Q: The target is a DUF6894 family protein from Mesorhizobium: MPRFFFDLADDGEIHPDTEGVDLPTLESVENEATRALLEIVKDQKSHGFREVAFRVRDQASQLFVVKVTFELSREVRDG

The starting nanobody, numbered sequentially along its chain, is: QVQLQESGGGLVQAGGSLRLSCAASGRTPSSFAIGWFRQAPGTEREFVAAISRSDGSTYYADSVKGRFTISIDKAKNTVYLQMNSLKPEDTAVYYCAAGFSFRRPYAIRYWGQGTQVTVSS

Predicted complex (target, then binder):
């Protein structure tokens, strides 16, 4: 069964996945990466702008990136 | 990079108490939980307890519920494991761990070096 690694890019830093996970298909990898990333974003306090991503690779190469960008913009109050 | 430094391990008699500390340095994502695993010789590493940095929720293995308490000092980014009513079967190397989920094995990103806890009868 192929092994995939979900490197987390968050807050300007990369947090490498040294363990990996065995999943049978690219579709299952995409679903798992997407689900896990959305859990991270849902559980976090917003700061106006946030970008979080999983950089998914196997042992040979980077395969794809799943990214969520959140932005809260406020209007300046002056009249 | 996140670095995890455990302290507070040692030798204690059965029925005694110890408090483990895990200081996290570096930029720890707010989404990460911090917690503890343990491993006795000849066994697999097992989950002990975790605390969510986002909402303070705590989780415990059944074998330690009611005896161990996990807590966090967010200002110091330090997690504590208060271990009461210790038993010889609690003897293990205790590892601090940090990751986005303690429910998924691949979701741990950082491990500490481990601290030995020995409970004598």
């Amino acid at each position: 069964m192929p092994r995939f690694f979900f490197d987390l890019a968050d807050d300007g830093e990369i947090h490498p996945d040294t363990e990996g996970v065995d999943l049978p298909t690219l579709e299952s990898v995409e679903n798992e990466a997407t689900r896990a990333l959305l859990e991270i974003v849902k559980d976090q306090k917003s700061h106006g702008f946030r970008e979080v991503a999983f950089r998914v690779r196997d042992q040979a190469s980077q395969l794809f990136v799943v990214k969520v960008t959140f932005e809260l913009s406020r209007e300046v109050r002056d009249g | 990079q996140v670095q995890l430094q455990e302290s507070g391990g040692g030798l204690v008699q059965a029925g005694g108490s110890l408090r483990l500390s895990c200081a996290a340095s570096g930029r720890t994502p707010s989404s990460f939980a911090i917690g503890w695993f343990r491993q006795a010789p000849g066994t697999e590493r097992e989950f002990v307890a975790a605390i969510s940095r986002s909402d303070g929720s705590t989780y415990y293995a059944d074998s330690v519920k009611g005896r161990f308490t996990i807590s966090i000092d967010k200002a110091k980014n330090t997690v504590y494991l208060q271990m009461n009513s210790l038993k010889p079967e609690d003897t293990a190397v205790y590892y601090c761990a940090a990751g986005f989920s303690f429910r998924r094995p691949y979701a741990i990103r950082y491990w500490g070096q481990g601290t030995q806890v020995t409970v004598s009868s």

A: All structures and binding outcomes here are computed, not measured.

Q: What happens when the binder's Pro29 goes to Leu, Pro105 to Asp and Tyr106 to Pro?

A: Predicted affinity decreases, and the variant cannot be placed reliably. In the parent, CDR1's Pro29 touches the target's His15, while CDR3's Pro105 grazes its Glu19. Tyr106 lies against the target's Phe6, Gly20, Val21 and Glu32, hydrogen bonding to the last. Losing that ring could be costly, though no mutation is isolated.

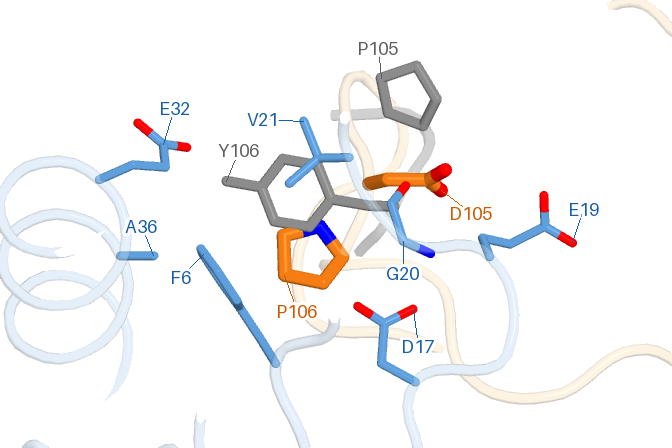
Tyr106 to Pro and Pro105 to Asp on the parent's pose, with old side chains gray, new ones orange, and target residues including Phe6, Glu19 and Glu32 blue. The close-ups each come from a single predicted structure, whose polar contacts are dashed; the discussion ignores those that don't recur across predictions.

Q: And Phe100 to Tyr, in CDR3?

A: Predicted affinity is essentially unchanged, so the parent stays. Either ring rests against the target's Ile40 and Phe54, and the added hydroxyl finds no partner.

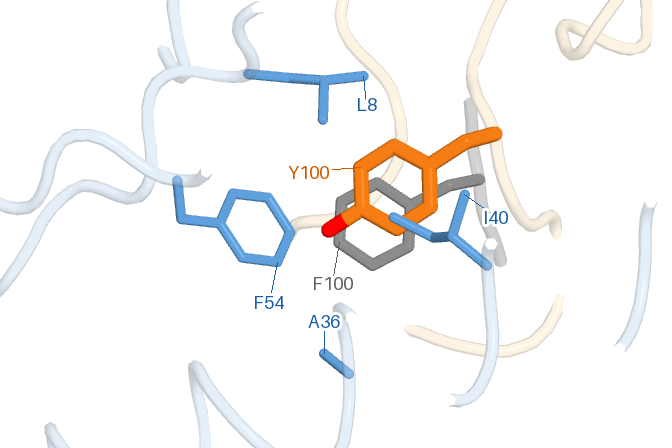
Phe100 to Tyr beside the target's Ile40 and Phe54.

Q: What about Ser31 to Asn, in CDR1?

A: The variant is about as likely to bind, by the model, and is not kept. Both residues touch the target's Gln44, but the hydrogen bond moves from Gln44 to its Asp10, apparently an even trade.

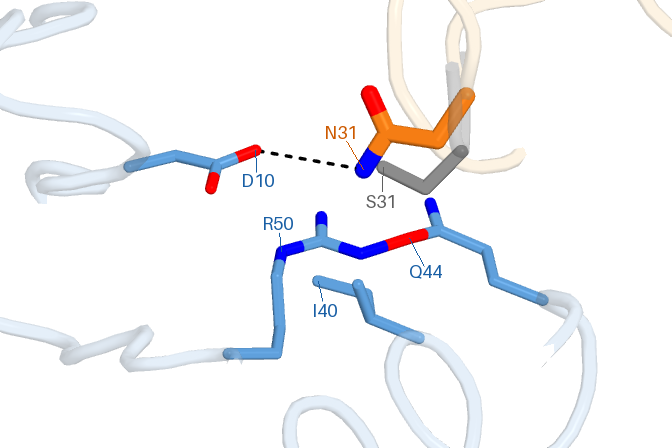
Ser31 to Asn near the target's Asp10 and Gln44.

Q: Suppose CDR3 takes Tyr106 to Lys, Arg109 to Lys and Tyr110 to Glu.

A: This is predicted to impair binding severely, and no dependable complex emerges. The parent's Arg109 hydrogen bonds to the target backbone at Phe6 and His15 and forms a salt bridge with Asp17, while Tyr110 hydrogen bonds to the same His15. Lysine keeps the charge but lacks arginine's branched set of donors. Two rings also disappear, so the cause remains open.

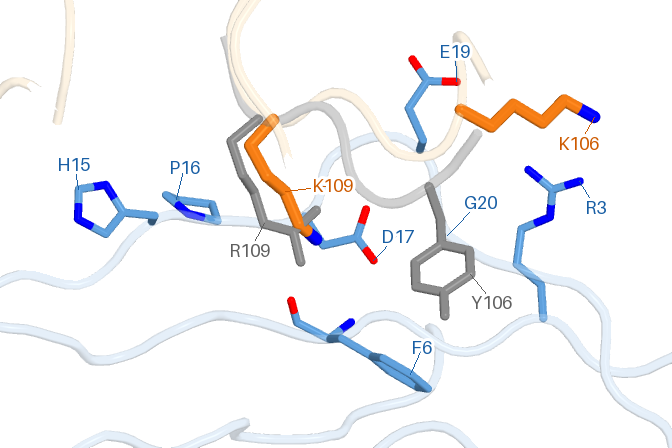
Arg109 to Lys and Tyr106 to Lys on the parent's pose, near the target's Phe6, His15 and Asp17.

Q: How does Arg109 to Ile fare alone?

A: It is expected to reduce affinity, and the binder's position becomes uncertain. Isoleucine's side chain offers neither hydrogen bonds to the target backbone nor a charge for Asp17, which probably explains the loss.

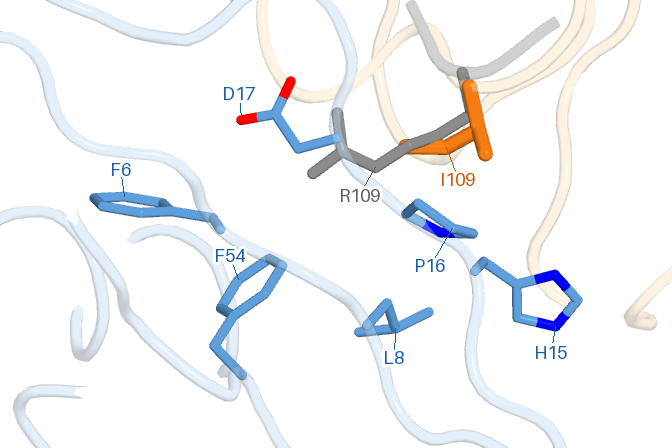
Arg109 to Ile near the target's Phe6, His15 and Asp17.

Q: What of Arg27 to Pro, Ser54 to Tyr and Phe100 to Arg?

A: This variant is less likely to bind, by the model, and has no trustworthy placement. CDR1's Arg27 had a salt bridge with the target's Glu13, and CDR2's Ser54 only brushed its Asp43. Arg100 would bring a charge to the target's hydrophobic Ile40 and Phe54, plausibly a poor match, though any of the three could contribute.

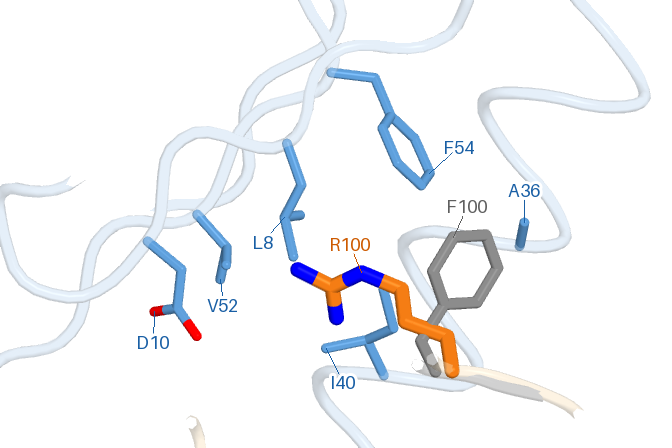
Phe100 to Arg on the parent's pose, near the target's Ile40 and Phe54.

Q: And Arg109 to Leu?

A: Predicted affinity falls, without a well-defined complex. Two differently branched hydrocarbon side chains give the same result, suggesting that arginine's polar tip matters at the target's Phe6, His15 and Asp17.

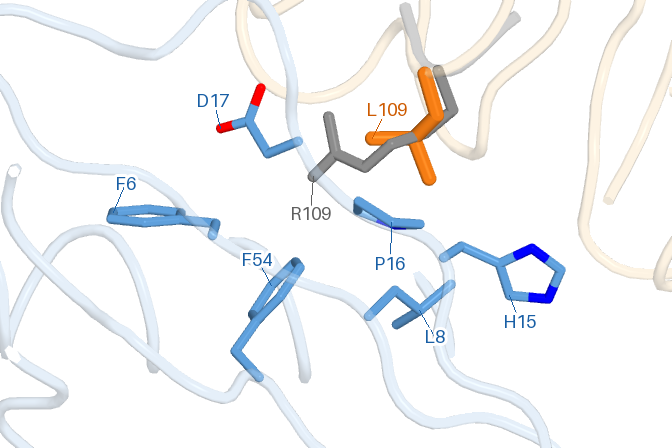
Arg109 to Leu beside the target's Phe6, His15 and Asp17.

Q: What does Arg104 to His do in CDR3?

A: It makes little difference to predicted affinity, and the parent stays. Salt bridges with the target's Glu32 and Glu39 give way to simple contact with Glu39. Other contacts rearrange, with the binder's Phe100 leaving the target's Phe54 for Leu8 and Asp10. Those salt bridges seem dispensable in this parent.

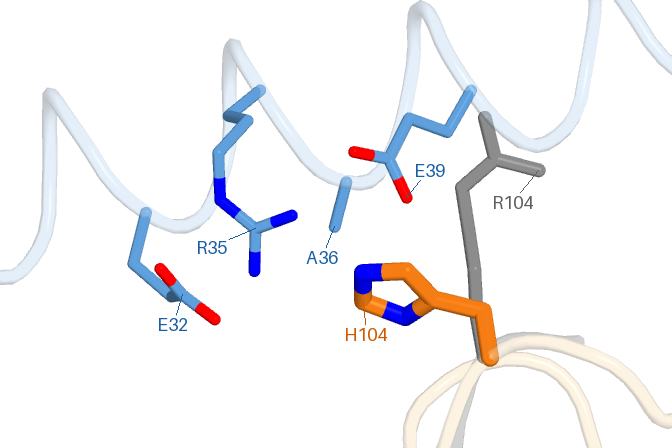
Arg104 to His, with the parent laid onto the new pose, near the target's Glu32 and Glu39.

Q: How about Ser31 to Tyr?

A: This is predicted to improve binding, and the variant becomes the parent. Where serine reached only the target's Gln44, tyrosine lies against Asp10, Ile40 and Gln44 and hydrogen bonds to Asp10. Asparagine made that bond without benefit, so the ring's broader contact is the likelier reason. The binder's Trp111 also gains a hydrogen bond to the target's Glu19.

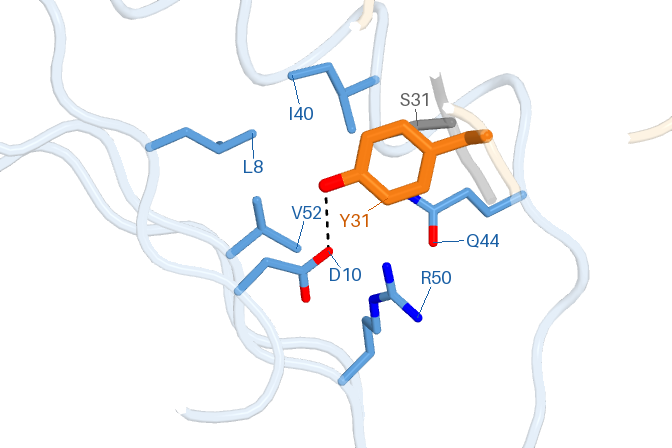
Ser31 to Tyr among the target's Asp10, Ile40 and Gln44.

Q: From there, what follows from Arg27 to Asp, Tyr31 to Phe and Arg104 to His?

A: Predicted affinity drops sharply, and the model cannot settle on a complex. In this parent, Arg27 pairs with the target's Asp11 and Glu13, which aspartate could repel. Phe31 lacks the hydroxyl for bonding to the target's Asp10. His104 was tolerated earlier, but the effects cannot be separated here.

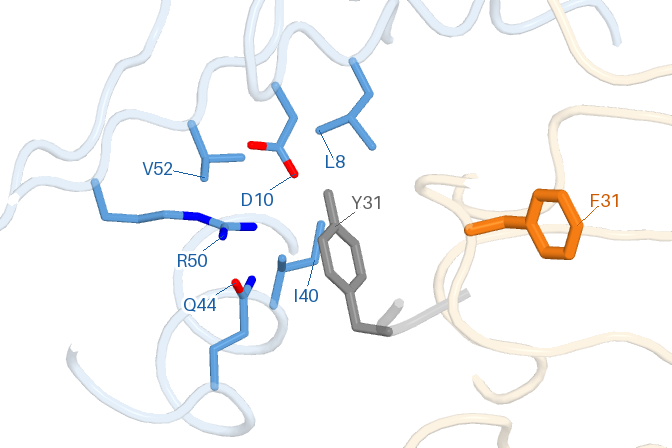
Tyr31 to Phe on the parent's pose, near the target's Asp10, Ile40 and Gln44.

Q: What about Tyr31 to Ser, Phe32 to Tyr and Phe100 to Tyr?

A: The variant is much less likely to bind, by the model, and its placement is unreliable. Ser31 undoes the previous gain, while Tyr100 was neutral in the starting design. CDR1's Phe32 nestles against the target's Leu8 and His15, where a hydroxyl might fit poorly, but that mutation is not examined alone.

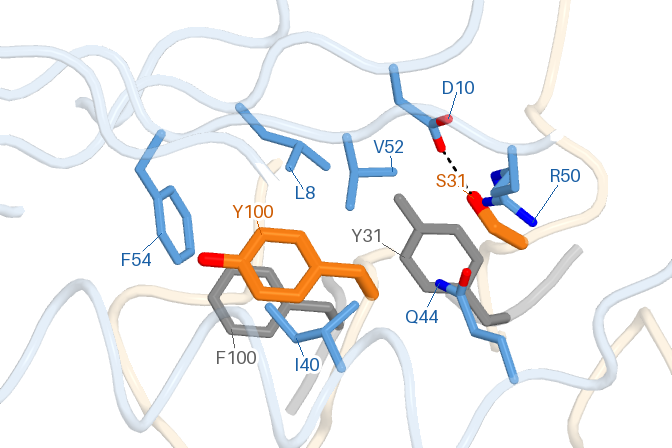
Tyr31 to Ser and Phe100 to Tyr near the target's Asp10, Ile40 and Phe54.

Q: And Pro29 to Ser, Tyr106 to Arg and Arg109 to His?

A: Together they are expected to reduce affinity greatly, leaving no credible pose. Arg106 would put a charge beside the target's Phe6 and Val21, His109 may be too short for arginine's bonds, and Ser29 removes a ring from beside the target's His15. Their individual shares are unknown.

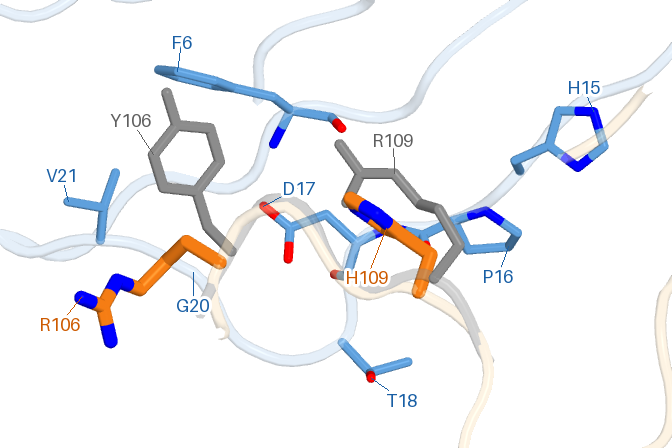
Tyr106 to Arg and Arg109 to His on the parent's pose, near the target's Phe6, His15 and Val21.

Q: What happens with Arg103 to Ser, Tyr106 to His and Ala107 to Gly, all in CDR3?

A: Predicted affinity increases greatly, and all three pass into the new parent. His106 keeps tyrosine's contacts with the target's Phe6 and Val21 and its hydrogen bond to Glu32, while exchanging Gly20 for Phe54. The binder's Arg104 now leans on the target's Arg35 and Ala36, and Pro105 meets Val21, although Arg27 loses its salt bridge with Glu13.

Positions 103 and 107 make no lasting target contact before or after. A smaller ring and a more flexible loop may let CDR3 seat better, but the credit belongs to the combination.

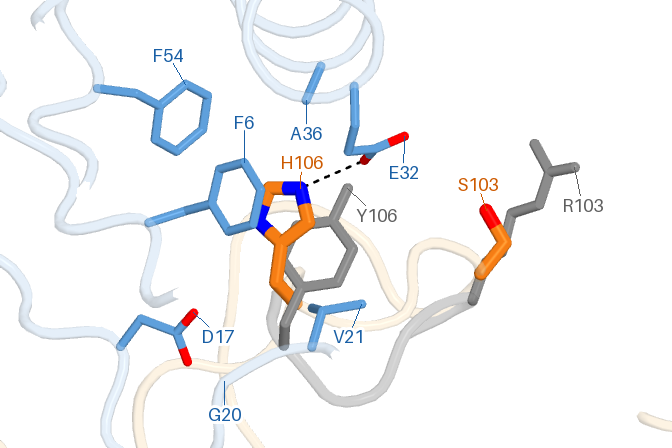
Tyr106 to His and Arg103 to Ser, with the target's Phe6, Val21, Glu32 and Phe54.

Q: On that parent, what does Arg104 to Phe do?

A: It is predicted to impair binding strongly. Arginine bridged to the target's Glu32 and Glu39, whereas phenylalanine holds no stable contact and the pose shifts. Since histidine was tolerated in the starting design, this helical patch may need polarity more than a full charge.

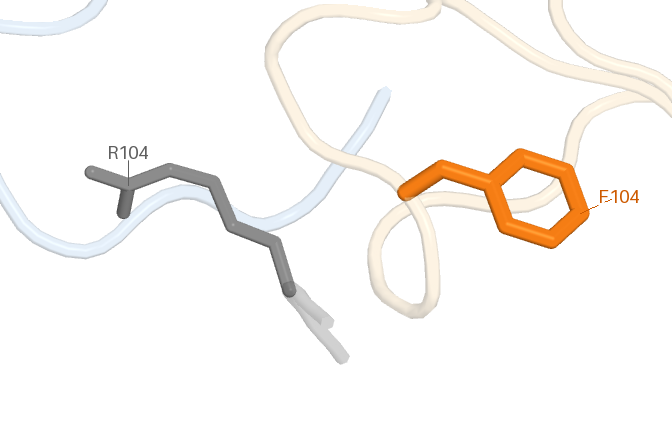
Arg104 to Phe, with the parent laid onto the new pose and no target residue close enough to draw.

Q: And Phe32 to Asn?

A: Predicted affinity decreases steeply. Asparagine leaves the target's Leu8 and His15 and only skims Asp43 and Gln44. Although the binder's Ser30 picks up the target's His15, Pro29 loses it, and Tyr31 loses its hold on Asp10. The Phe32 ring thus seems to position much of CDR1.

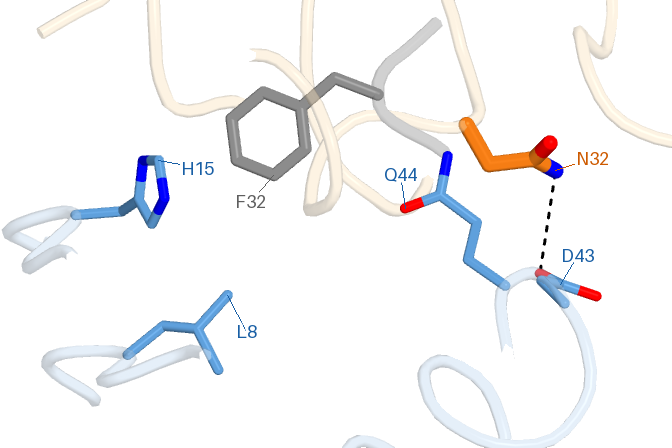
Phe32 to Asn, with the target's Leu8, His15, Asp43 and Gln44.

Q: What about Phe32 to Arg, Arg104 to Lys and His106 to Trp?

A: Binding becomes far less likely, by the model, with no convincing arrangement of the chains. Arg32 puts a charge by the target's Leu8, Lys104 has a shorter reach toward its glutamates, and Trp106 may crowd its Phe6 and Phe54. Any of these could be responsible.

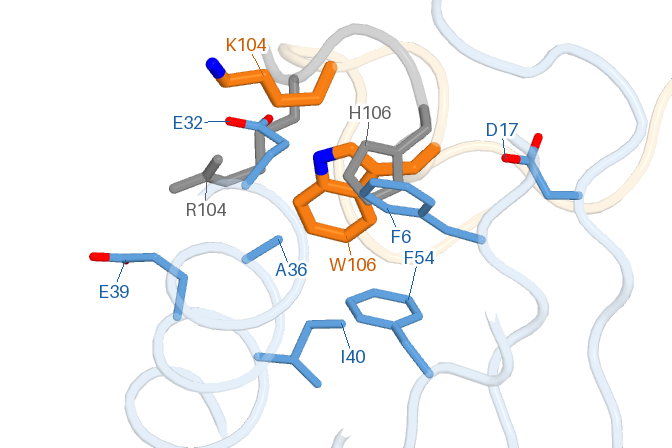
His106 to Trp and Arg104 to Lys near the target's Phe6, Glu32, Glu39 and Phe54.

Q: How does His106 to Val fare?

A: A large reduction in affinity is expected. Valine still touches the target's Phe6, Val21 and Glu32, but loses Phe54 and the hydrogen bond to Glu32. The return of the binder's Arg27 salt bridge with Glu13 does not compensate. Tyrosine and histidine both supplied a ring and that hydrogen bond, so the site probably rewards this pairing.

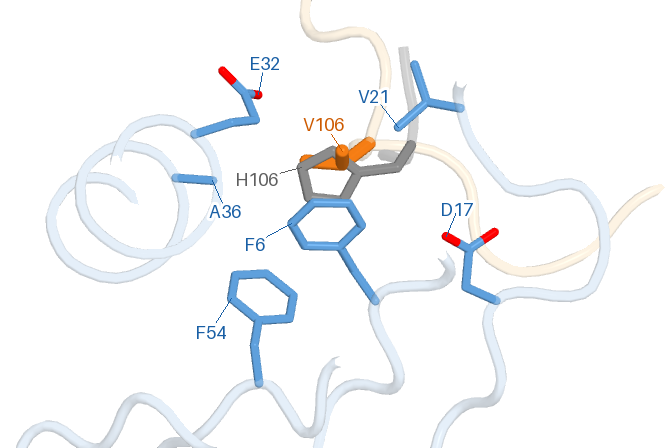
His106 to Val among the target's Phe6, Val21, Glu32 and Phe54.

Q: And Pro29 to Phe?

A: This is predicted to impair binding badly, and the pose becomes uncertain. Proline touches the target's His15 and restricts the CDR1 backbone. Phenylalanine could crowd the site or loosen the loop, but the contacts do not say which.

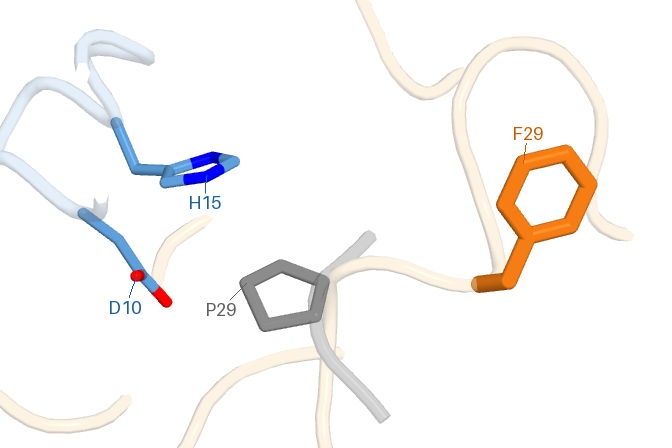
Pro29 to Phe on the parent's pose, near the target's Asp10 and His15.

Q: Which design comes out best overall?

A: The one carrying Ser31 to Tyr, Arg103 to Ser, Tyr106 to His and Ala107 to Gly. Its predicted affinity is far higher than the start's, though the modelled interface is only moderately certain. Its sequence is: QVQLQESGGGLVQAGGSLRLSCAASGRTPSYFAIGWFRQAPGTEREFVAAISRSDGSTYYADSVKGRFTISIDKAKNTVYLQMNSLKPEDTAVYYCAAGFSFSRPHGIRYWGQGTQVTVSS

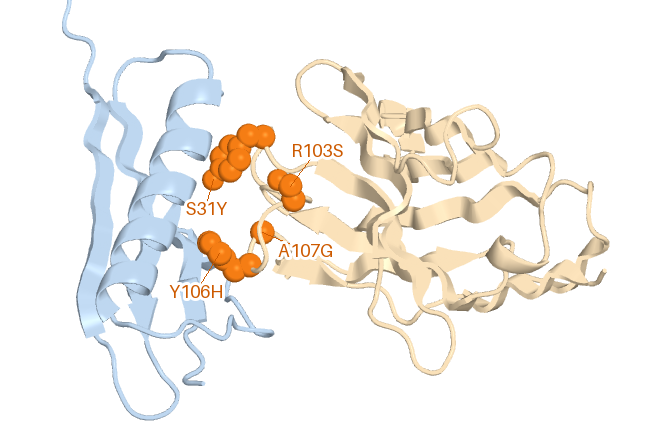
The final complex, with the target pale blue, the binder pale orange and side chains that differ from the start as orange spheres.

Q: What does this target want from a binder?

A: In CDR1, the predictions favor Pro29 against the target's His15, Phe32 against Leu8 and His15, and Tyr31 spanning Asp10, Ile40 and Gln44.

In CDR3, they favor an aromatic at 100 over the target's Ile40 and Phe54, and a polar residue at 104, with arginine pairing with Glu32 and Glu39. Position 106 suits a ring that touches the target's Phe6 and Val21 and hydrogen bonds to Glu32, best as histidine alongside Ser103 and Gly107. Arg109 should stay for its bonds to the target backbone. Tyr110 at the target's His15 and framework Arg45 at its Glu19 add polar contacts, though neither is changed alone.

The predictions argue against phenylalanine at 29 or 104, asparagine at 32, valine at 106 and aliphatic side chains at 109.